User: The target is a bacterial rhodanese-related sulfurtransferase: MSWLINWYKNQCDGDWEHCYGVRISSLDNPGWRLSVSLGETGLESKKFIDIEIERTESDWVHCFIKNRSFEAACGVSNLMEAIEIFRKWVEN

The starting antibody Fv has heavy (HC) and light (LC) chains, each numbered sequentially: VH: EVQLVESGPSLVKPSQTLSLTCSVTGDSIGRHYWNWIRKFPGNKLEFMGYISKRGKTLYKPSLKSRISITRDTSKNQYFLQLNSVTAEDTATYYCARDAPLDSPDIDGILYWGQGTSVTVSS VL: DIQMTQTTSSLSASLGDGITISCRASQDIYKRLNWYQQKPDGTVKLLIYYASNLHSGVPSRFSGSGSGTDYSLTISNLEQEDIATYFCQQFYDYSFTFGGGTKLEIK

Backbone model:
Amino acid sequence: MSWLINWYKNQCDGDWEHCYGVRISSLDNPGWRLSVSLGETGLESKKFIDIEIERTESDWVHCFIKNRSFEAACGVSNLMEAIEIFRKWVEN
Amino acid sequence: EVQLVESGPSLVKPSQTLSLTCSVTGDSIGRHYWNWIRKFPGNKLEFMGYISKRGKTLYKPSLKSRISITRDTSKNQYFLQLNSVTAEDTATYYCARDAPLDSPDIDGILYWGQGTSVTVSS
Amino acid sequence: DIQMTQTTSSLSASLGDGITISCRASQDIYKRLNWYQQKPDGTVKLLIYYASNLHSGVPSRFSGSGSGTDYSLTISNLEQEDIATYFCQQFYDYSFTFGGGTKLEIK
């Protein structure tokens, strides 16, 4: 979580955060959705291979790039895993 | 309704710079990504580059040394400059707008201009 | 660059027929593929996005399918207005490459 907060903070320049952002919301599966805008961050052209991990009905994570955003959907306990996938992709 | 209209010379001499203007009505340049695409004789399409909501550019690598995309938000226009043209740059040039970034279900080029024909010849 | 191949450059078909246009990528593009229609007057419209999703206002006789490297556009019950050139385009990487196009004529 603190890594994502710092990443977001580093994108904020007084203007970027009015066009783009980070969104975390709950899903009725149940689970979480994470959307991270990549527009004008230098990451929007970086390739990402879709991740689709299903361990159990409650332990799963799907990650992909769509519409210049990092998109993740996951089980109720997998939000930090989704954030970790994003971090590893950004830093690799 | 969003409309894109290309304008510029139809004939350019080799080694000169091709300069085109896209005039946009029905939308604001500052709200979207704006593209240049060309169609060669023989119907091959090539993405050339874009300018983002905040004026950042991305260019096709093979064109990067010769291309410049700029904009004038006060005139609601964006521009293509292609330096050192040759006969291989003869094409129909299109301006085009991406789908809105706030529409996460659509990704791709949604609105196209009619295109303008450019011949590079002595 | 990811190469997109439409091996059929032109098709001729009768009204009411069904046709399929193929598009092959040089590598997996994870369904990041769009289909465009260019009418004879030069107008270009998005038909299908993300390989299989029908864009708003496009007739249901158009459909898209495929995964990996192999993708298809299918048009059923051909109508006169379907006379056009059809292009696929990948958006998996930022080369945004197009297929060579398939021109459809109605006999």

Advisor: Every structure and outcome here is computed, with effects judged by a prediction model's score for the interface and nothing measured in a lab.

User: What does HC Y33R do in the first trial?

Advisor: This CDR-H1 tyrosine hydrogen-bonds to target Y20 and E44 and rests against target R68. With arginine, the design is far inferior by the score. No reliable pose emerges, but losing the ring and putting a positive charge near target R68 are plausible causes.

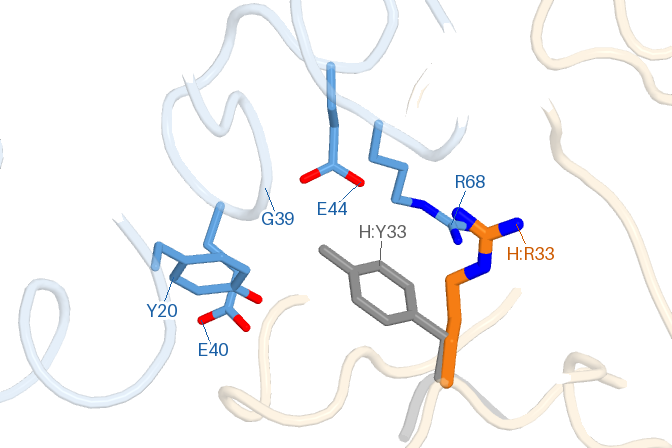
HC Y33R overlaid on the earlier pose near target Y20, E44 and R68, with the old side chain gray, the new one orange and target residues blue. In every panel, a dashed line is a polar contact in that particular model; the description keeps to bonds found in a majority of the models.

User: And HC R54W?

Advisor: In CDR-H2, this arginine forms salt bridges with target D13, D15 and E40 and lies against W16 and C19. The swap is far inferior, and the model cannot place the antibody with confidence. Tryptophan probably cannot replace a positive charge in this acidic patch.

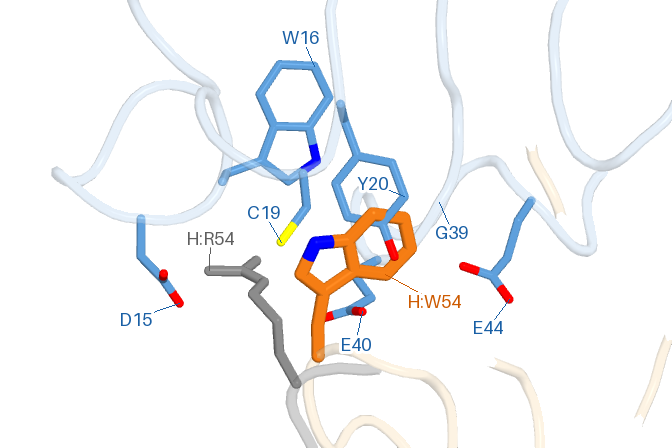
HC R54W overlaid on the earlier pose beside target D15, W16, C19 and E40.

User: What about HC I106T with LC Y50Q/Y94W?

Advisor: HC I106 grazes target N67, and LC Y50 grazes target I65 and K66. LC Y94 contacts target E44 and S45, hydrogen-bonding to the E44 backbone. The combination scores as inferior, so the starting design remains the baseline. The pose is uncertain, and no single swap can be blamed.

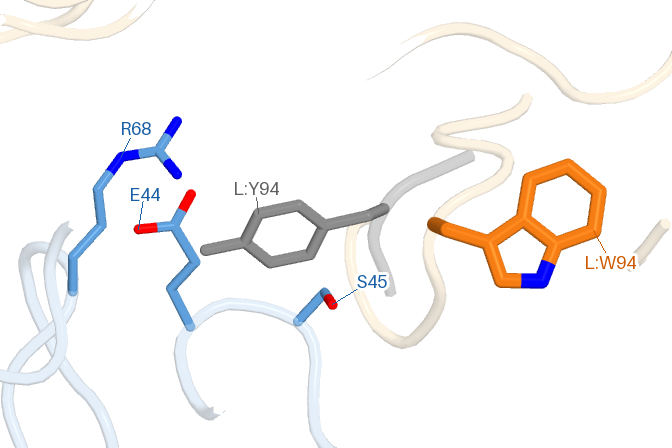
LC Y94W beside target E44, S45 and R68.

User: How does HC D98E fare?

Advisor: The CDR-H3 aspartate makes a salt bridge with target R68. Glutamate is superior by the score and enters the baseline. The bridge persists and HC Y50 now leans on target R68, although HC Y33 loses its bond to target Y20. The extra methylene may let the charges pair in a more comfortable geometry.

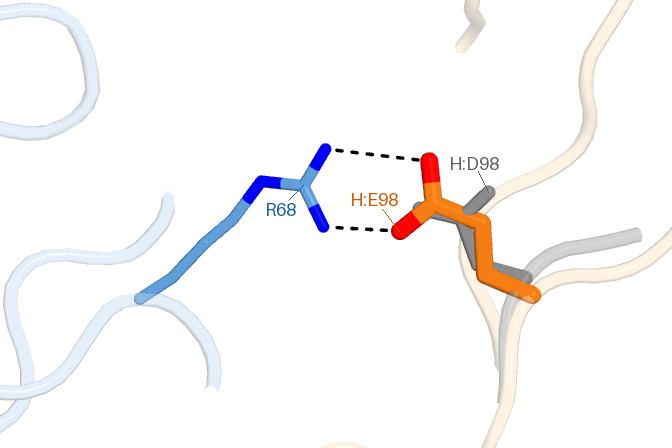
HC D98E beside target R68.

User: What happens with HC P100R?

Advisor: This CDR-H3 proline only brushes target N67. The variant comes out inferior, even though its backbone hydrogen-bonds to that residue and HC Y33 regains its bond to target Y20. The contacts do not explain the drop; perhaps proline's rigidity helps shape the loop.

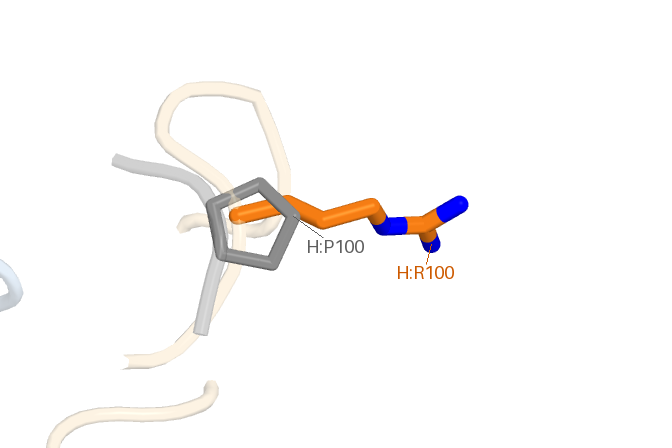
HC P100R, with no target residue near enough to draw.

User: And HC Y33F/I106E with LC Y94W?

Advisor: In this baseline, HC Y33 hydrogen-bonds to target E44 and the E40 backbone and touches R68. The HC I106 backbone bonds to target N67, and LC Y94 sits against target S45. The score rates this trial far inferior, with no dependable pose. Phenylalanine lacks the hydroxyl that HC Y33 bonds through, but the other swaps could matter as much.

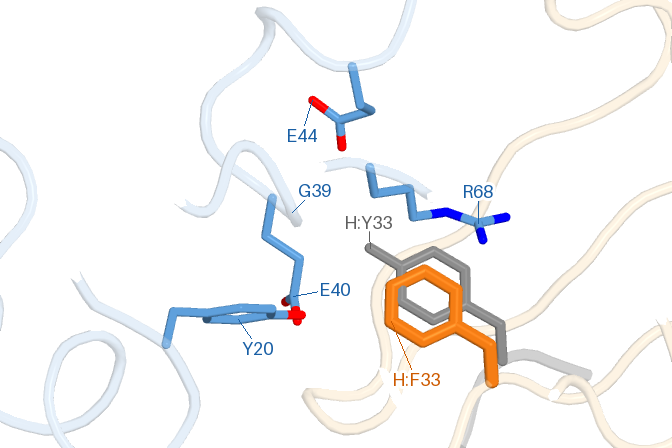
HC Y33F among target Y20, E40, E44 and R68.

User: What about HC I106Y alone?

Advisor: The isoleucine, in CDR-H3, meets target N67 through its backbone. Tyrosine is inferior to the baseline. That hydrogen bond survives and the ring adds no contact, so the interface offers no clear explanation.

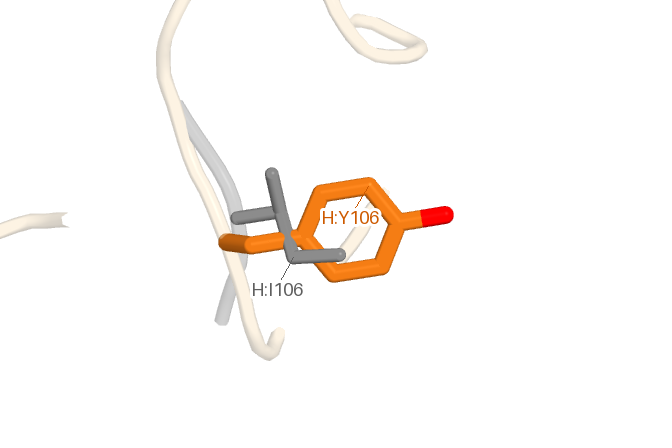
HC I106Y, with no target residue within drawing range.

User: Does HC L101T change anything?

Advisor: This CDR-H3 leucine lies against target Y20 and R68, and its backbone bonds to target N67. The score is essentially unchanged, and the baseline keeps leucine. Threonine only skims target N67, but new hydrogen bonds from HC Y33 to target Y20 and from the HC P100 backbone to target N67 may compensate.

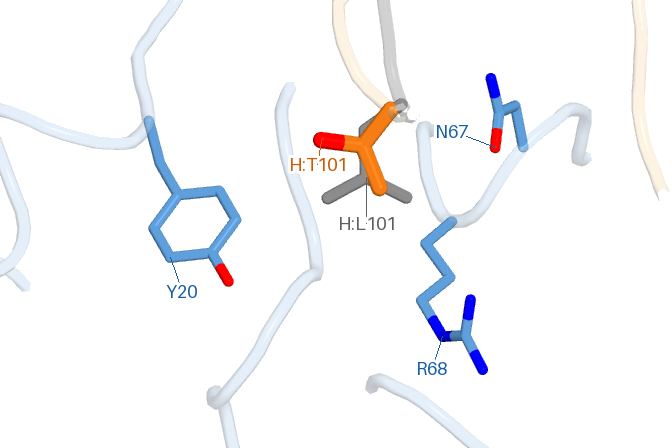
HC L101T near target Y20, N67 and R68.

User: What does HC K53P do?

Advisor: The CDR-H2 lysine touches target Y20, hydrogen-bonds to the target C19 backbone and bonds through its own backbone to target E40. Proline proves superior and is carried forward. It has only faint contact with those residues, and HC Y33 and Y50 lose their bonds to target E44. However, HC R54 now presses against target D15, and HC Y33 bonds to target Y20. Removing the lysine may let its neighbors settle more favorably.

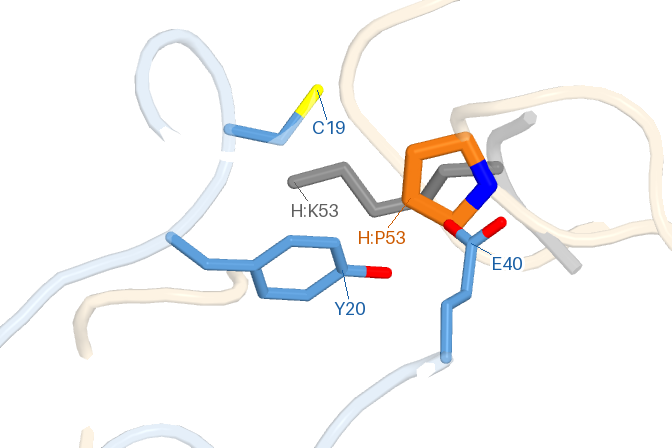
HC K53P beside target C19, Y20 and E40.

User: How about HC L101T/P104D with LC S95K?

Advisor: HC L101 now touches target C19 and Y20, HC P104 touches target E71, and LC S95, in CDR-L3, has no consistent contact. Together the swaps are superior by the score, and all three join the baseline. The HC D104 backbone hydrogen-bonds to target K66, while HC T101 and LC K95 just reach target N67 and S45, respectively. HC Y50 gains a bond to target R68, and HC D105 loses a salt bridge with target R33. A reseated CDR-H3 may be responsible, but no single swap can take the credit.

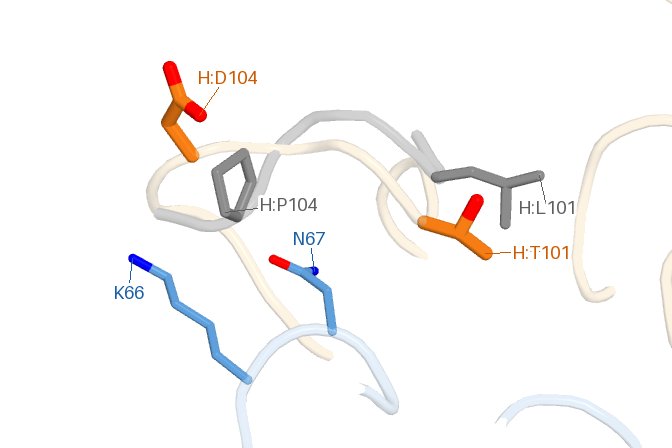
HC L101T/P104D near target K66 and N67, with the old binder overlaid on the new pose.

User: What is the effect of LC R32L?

Advisor: This CDR-L1 arginine forms a salt bridge with target D50 and a hydrogen bond to the target I65 backbone. Leucine is far inferior. It settles against target F64 and K66, the pose shifts, and HC I106 and D107 lose bonds to target N67. Nonpolar contact apparently cannot replace the arginine's polar anchoring.

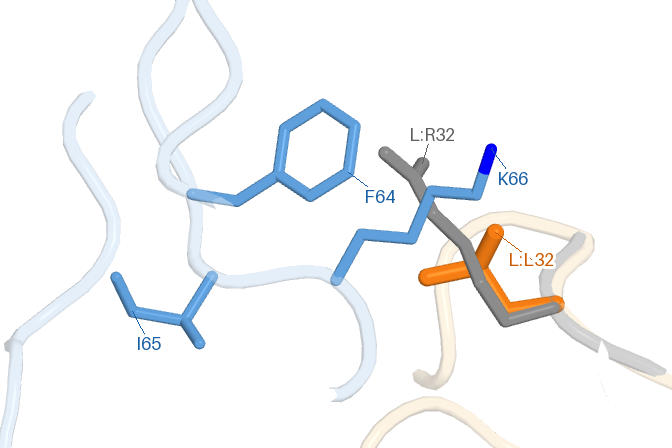
LC R32L near target F64, I65 and K66, with the old binder overlaid on the new pose.

User: And HC Y33M/R54N with LC Y92V?

Advisor: HC Y33 rests on target R68, HC R54 pairs with target D13, D15 and E40, and LC Y92 covers target K47 and F48. By the score this is far inferior, and no trustworthy pose results. Losing the arginine's charge is a likely contributor, given HC R54W, but two aromatic rings disappear too.

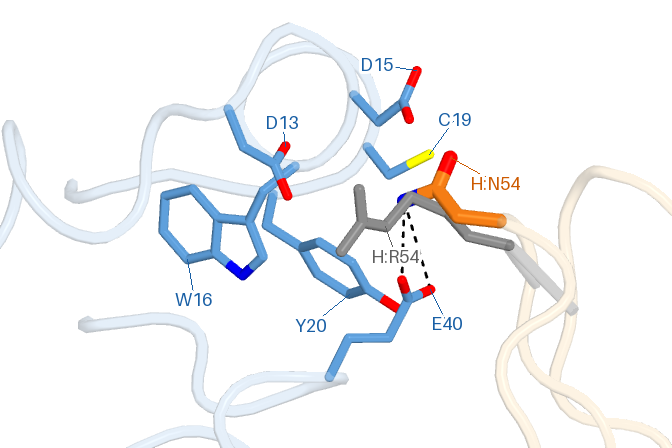
HC R54N among target D13, D15, W16 and E40.

User: What about HC P53L?

Advisor: The proline sits just within reach of target Y20 and E40. Leucine scores about level with it, so proline stays. The new side chain does lie against target Y20, to no evident benefit. This suggests that the earlier gain owes more to removing lysine than to proline's shape.

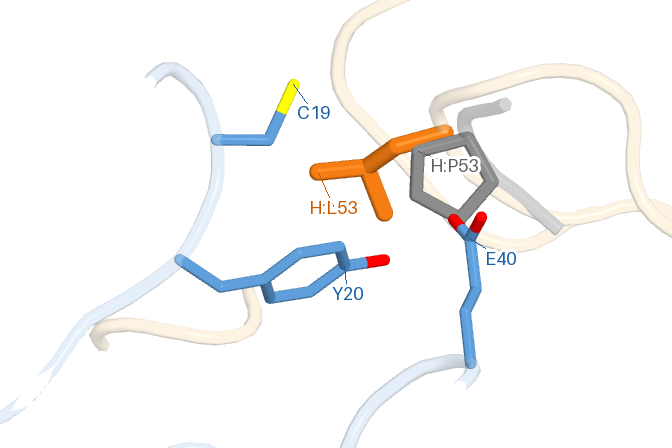
HC P53L beside target C19, Y20 and E40.

User: How does LC R32E compare with the baseline?

Advisor: The arginine still holds target D50 and the I65 backbone. Reversing its charge leaves the design far inferior. Glutamate makes neither interaction, merely grazing target I65, and may be repelled by target D50. Both replacements tried here point to a need for a positive hydrogen-bond donor.

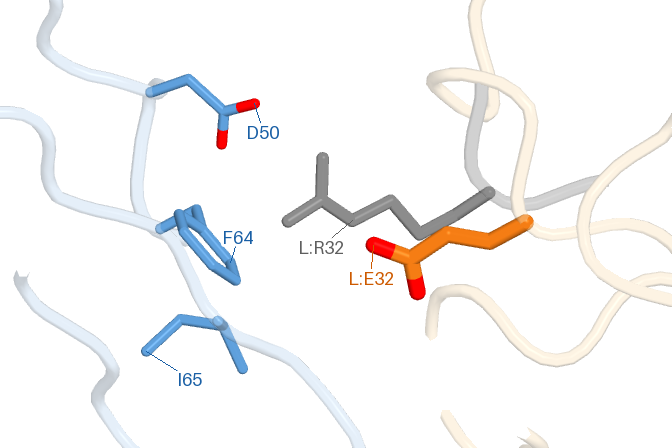
LC R32E near target D50, F64 and I65.

User: What happens with HC S52G?

Advisor: This CDR-H2 serine touches and hydrogen-bonds to target E40. The glycine variant is superior and becomes the baseline. Glycine itself hardly meets target E40, but HC Y33 now rests against that residue and the HC G55 backbone bonds to it. HC R54 loses its salt bridge with target E40 while gaining contact with target Y20. Extra room or backbone freedom may let the loop fit differently around the glutamate.

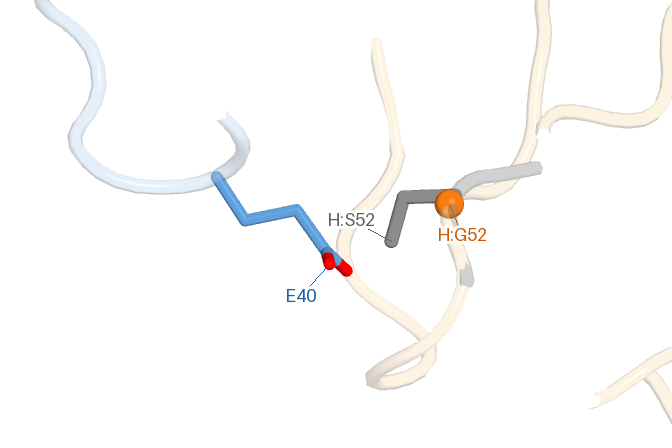
HC S52G beside target E40.

User: And HC Y33T/E98D with LC F96L?

Advisor: HC Y33 bonds to target Y20 and lies against target E40 and R68. HC E98 pairs with that same arginine, which LC F96 lightly touches. The outcome is far inferior by the score. HC D98 keeps the salt bridge, but HC T33 scarcely reaches target R68, LC L96 has no stable contact, and HC R54 loses its bridge to target D15. Losing the tyrosine and undoing HC D98E may both contribute, though this trial cannot separate the swaps.

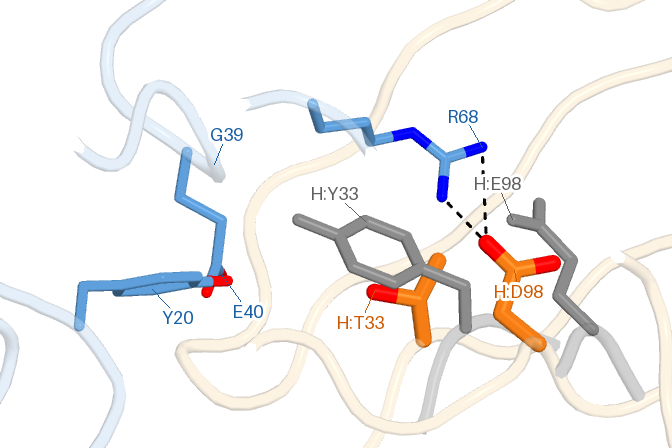
HC Y33T/E98D near target Y20, E40 and R68.

User: What does HC D107N do?

Advisor: This CDR-H3 aspartate sits against target N67 and hydrogen-bonds to its backbone. Despite its similar shape, asparagine is far inferior. It still makes a hydrogen bond to target N67, but the backbone bond goes, as does one from LC Y94 to that backbone. A carboxylate may be the better acceptor there, and its charge may suit the nearby target K66 and R68.

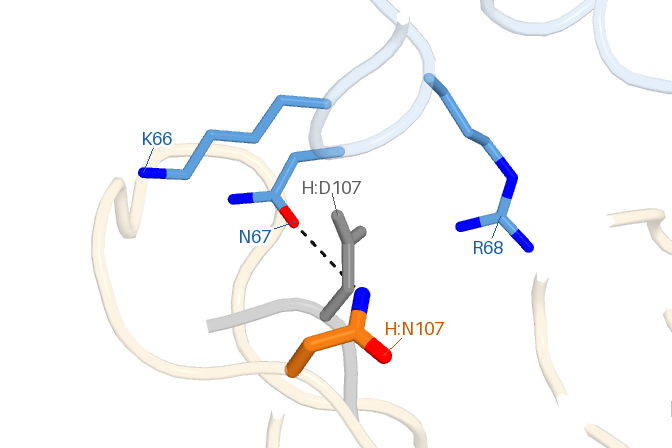
HC D107N beside target K66, N67 and R68.

User: Which design is best overall?

Advisor: It carries HC S52G/K53P/D98E/L101T/P104D and LC S95K. It is far superior to the start by the score and has a confidently predicted interface, although whether it really binds is unknown.

Its sequence is: VH: EVQLVESGPSLVKPSQTLSLTCSVTGDSIGRHYWNWIRKFPGNKLEFMGYIGPRGKTLYKPSLKSRISITRDTSKNQYFLQLNSVTAEDTATYYCAREAPTDSDDIDGILYWGQGTSVTVSS VL: DIQMTQTTSSLSASLGDGITISCRASQDIYKRLNWYQQKPDGTVKLLIYYASNLHSGVPSRFSGSGSGTDYSLTISNLEQEDIATYFCQQFYDYKFTFGGGTKLEIK

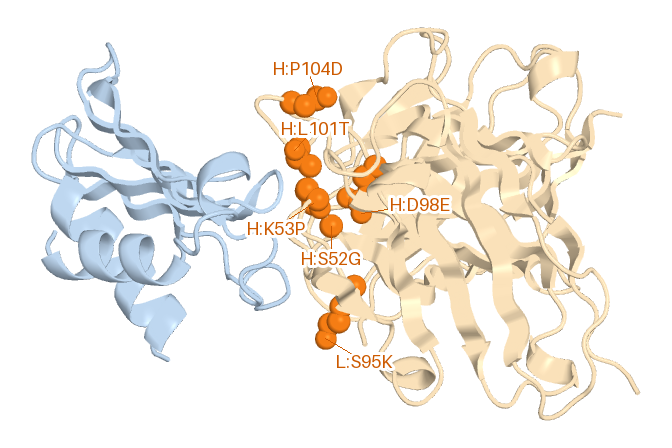
The whole final complex, with the target pale blue, the binder pale orange and side chains that differ from the start as orange spheres.

User: What does this target want from a binder?

Advisor: The predictions favor matched charges framed by tyrosines. Arginine suits HC 54, facing target D13 and D15, and LC 32, facing target D50. The target's K66 to R68 stretch suits acidic partners: glutamate at HC 98, aspartate at HC 107 and, judging only from contacts, aspartate at HC 105. Tyrosine is favored at HC 33, among target Y20, E40 and R68. LC Y92 and Y94 add aromatic contact, though they are changed only in combinations.

In CDR-H2, the predictions prefer glycine at HC 52 and an uncharged proline or leucine at HC 53. They also favor HC T101, HC D104 and LC K95 as a set. They argue against replacing either anchoring arginine, neutralizing HC D107, putting arginine at HC 33 or HC 100, or enlarging HC I106 to tyrosine.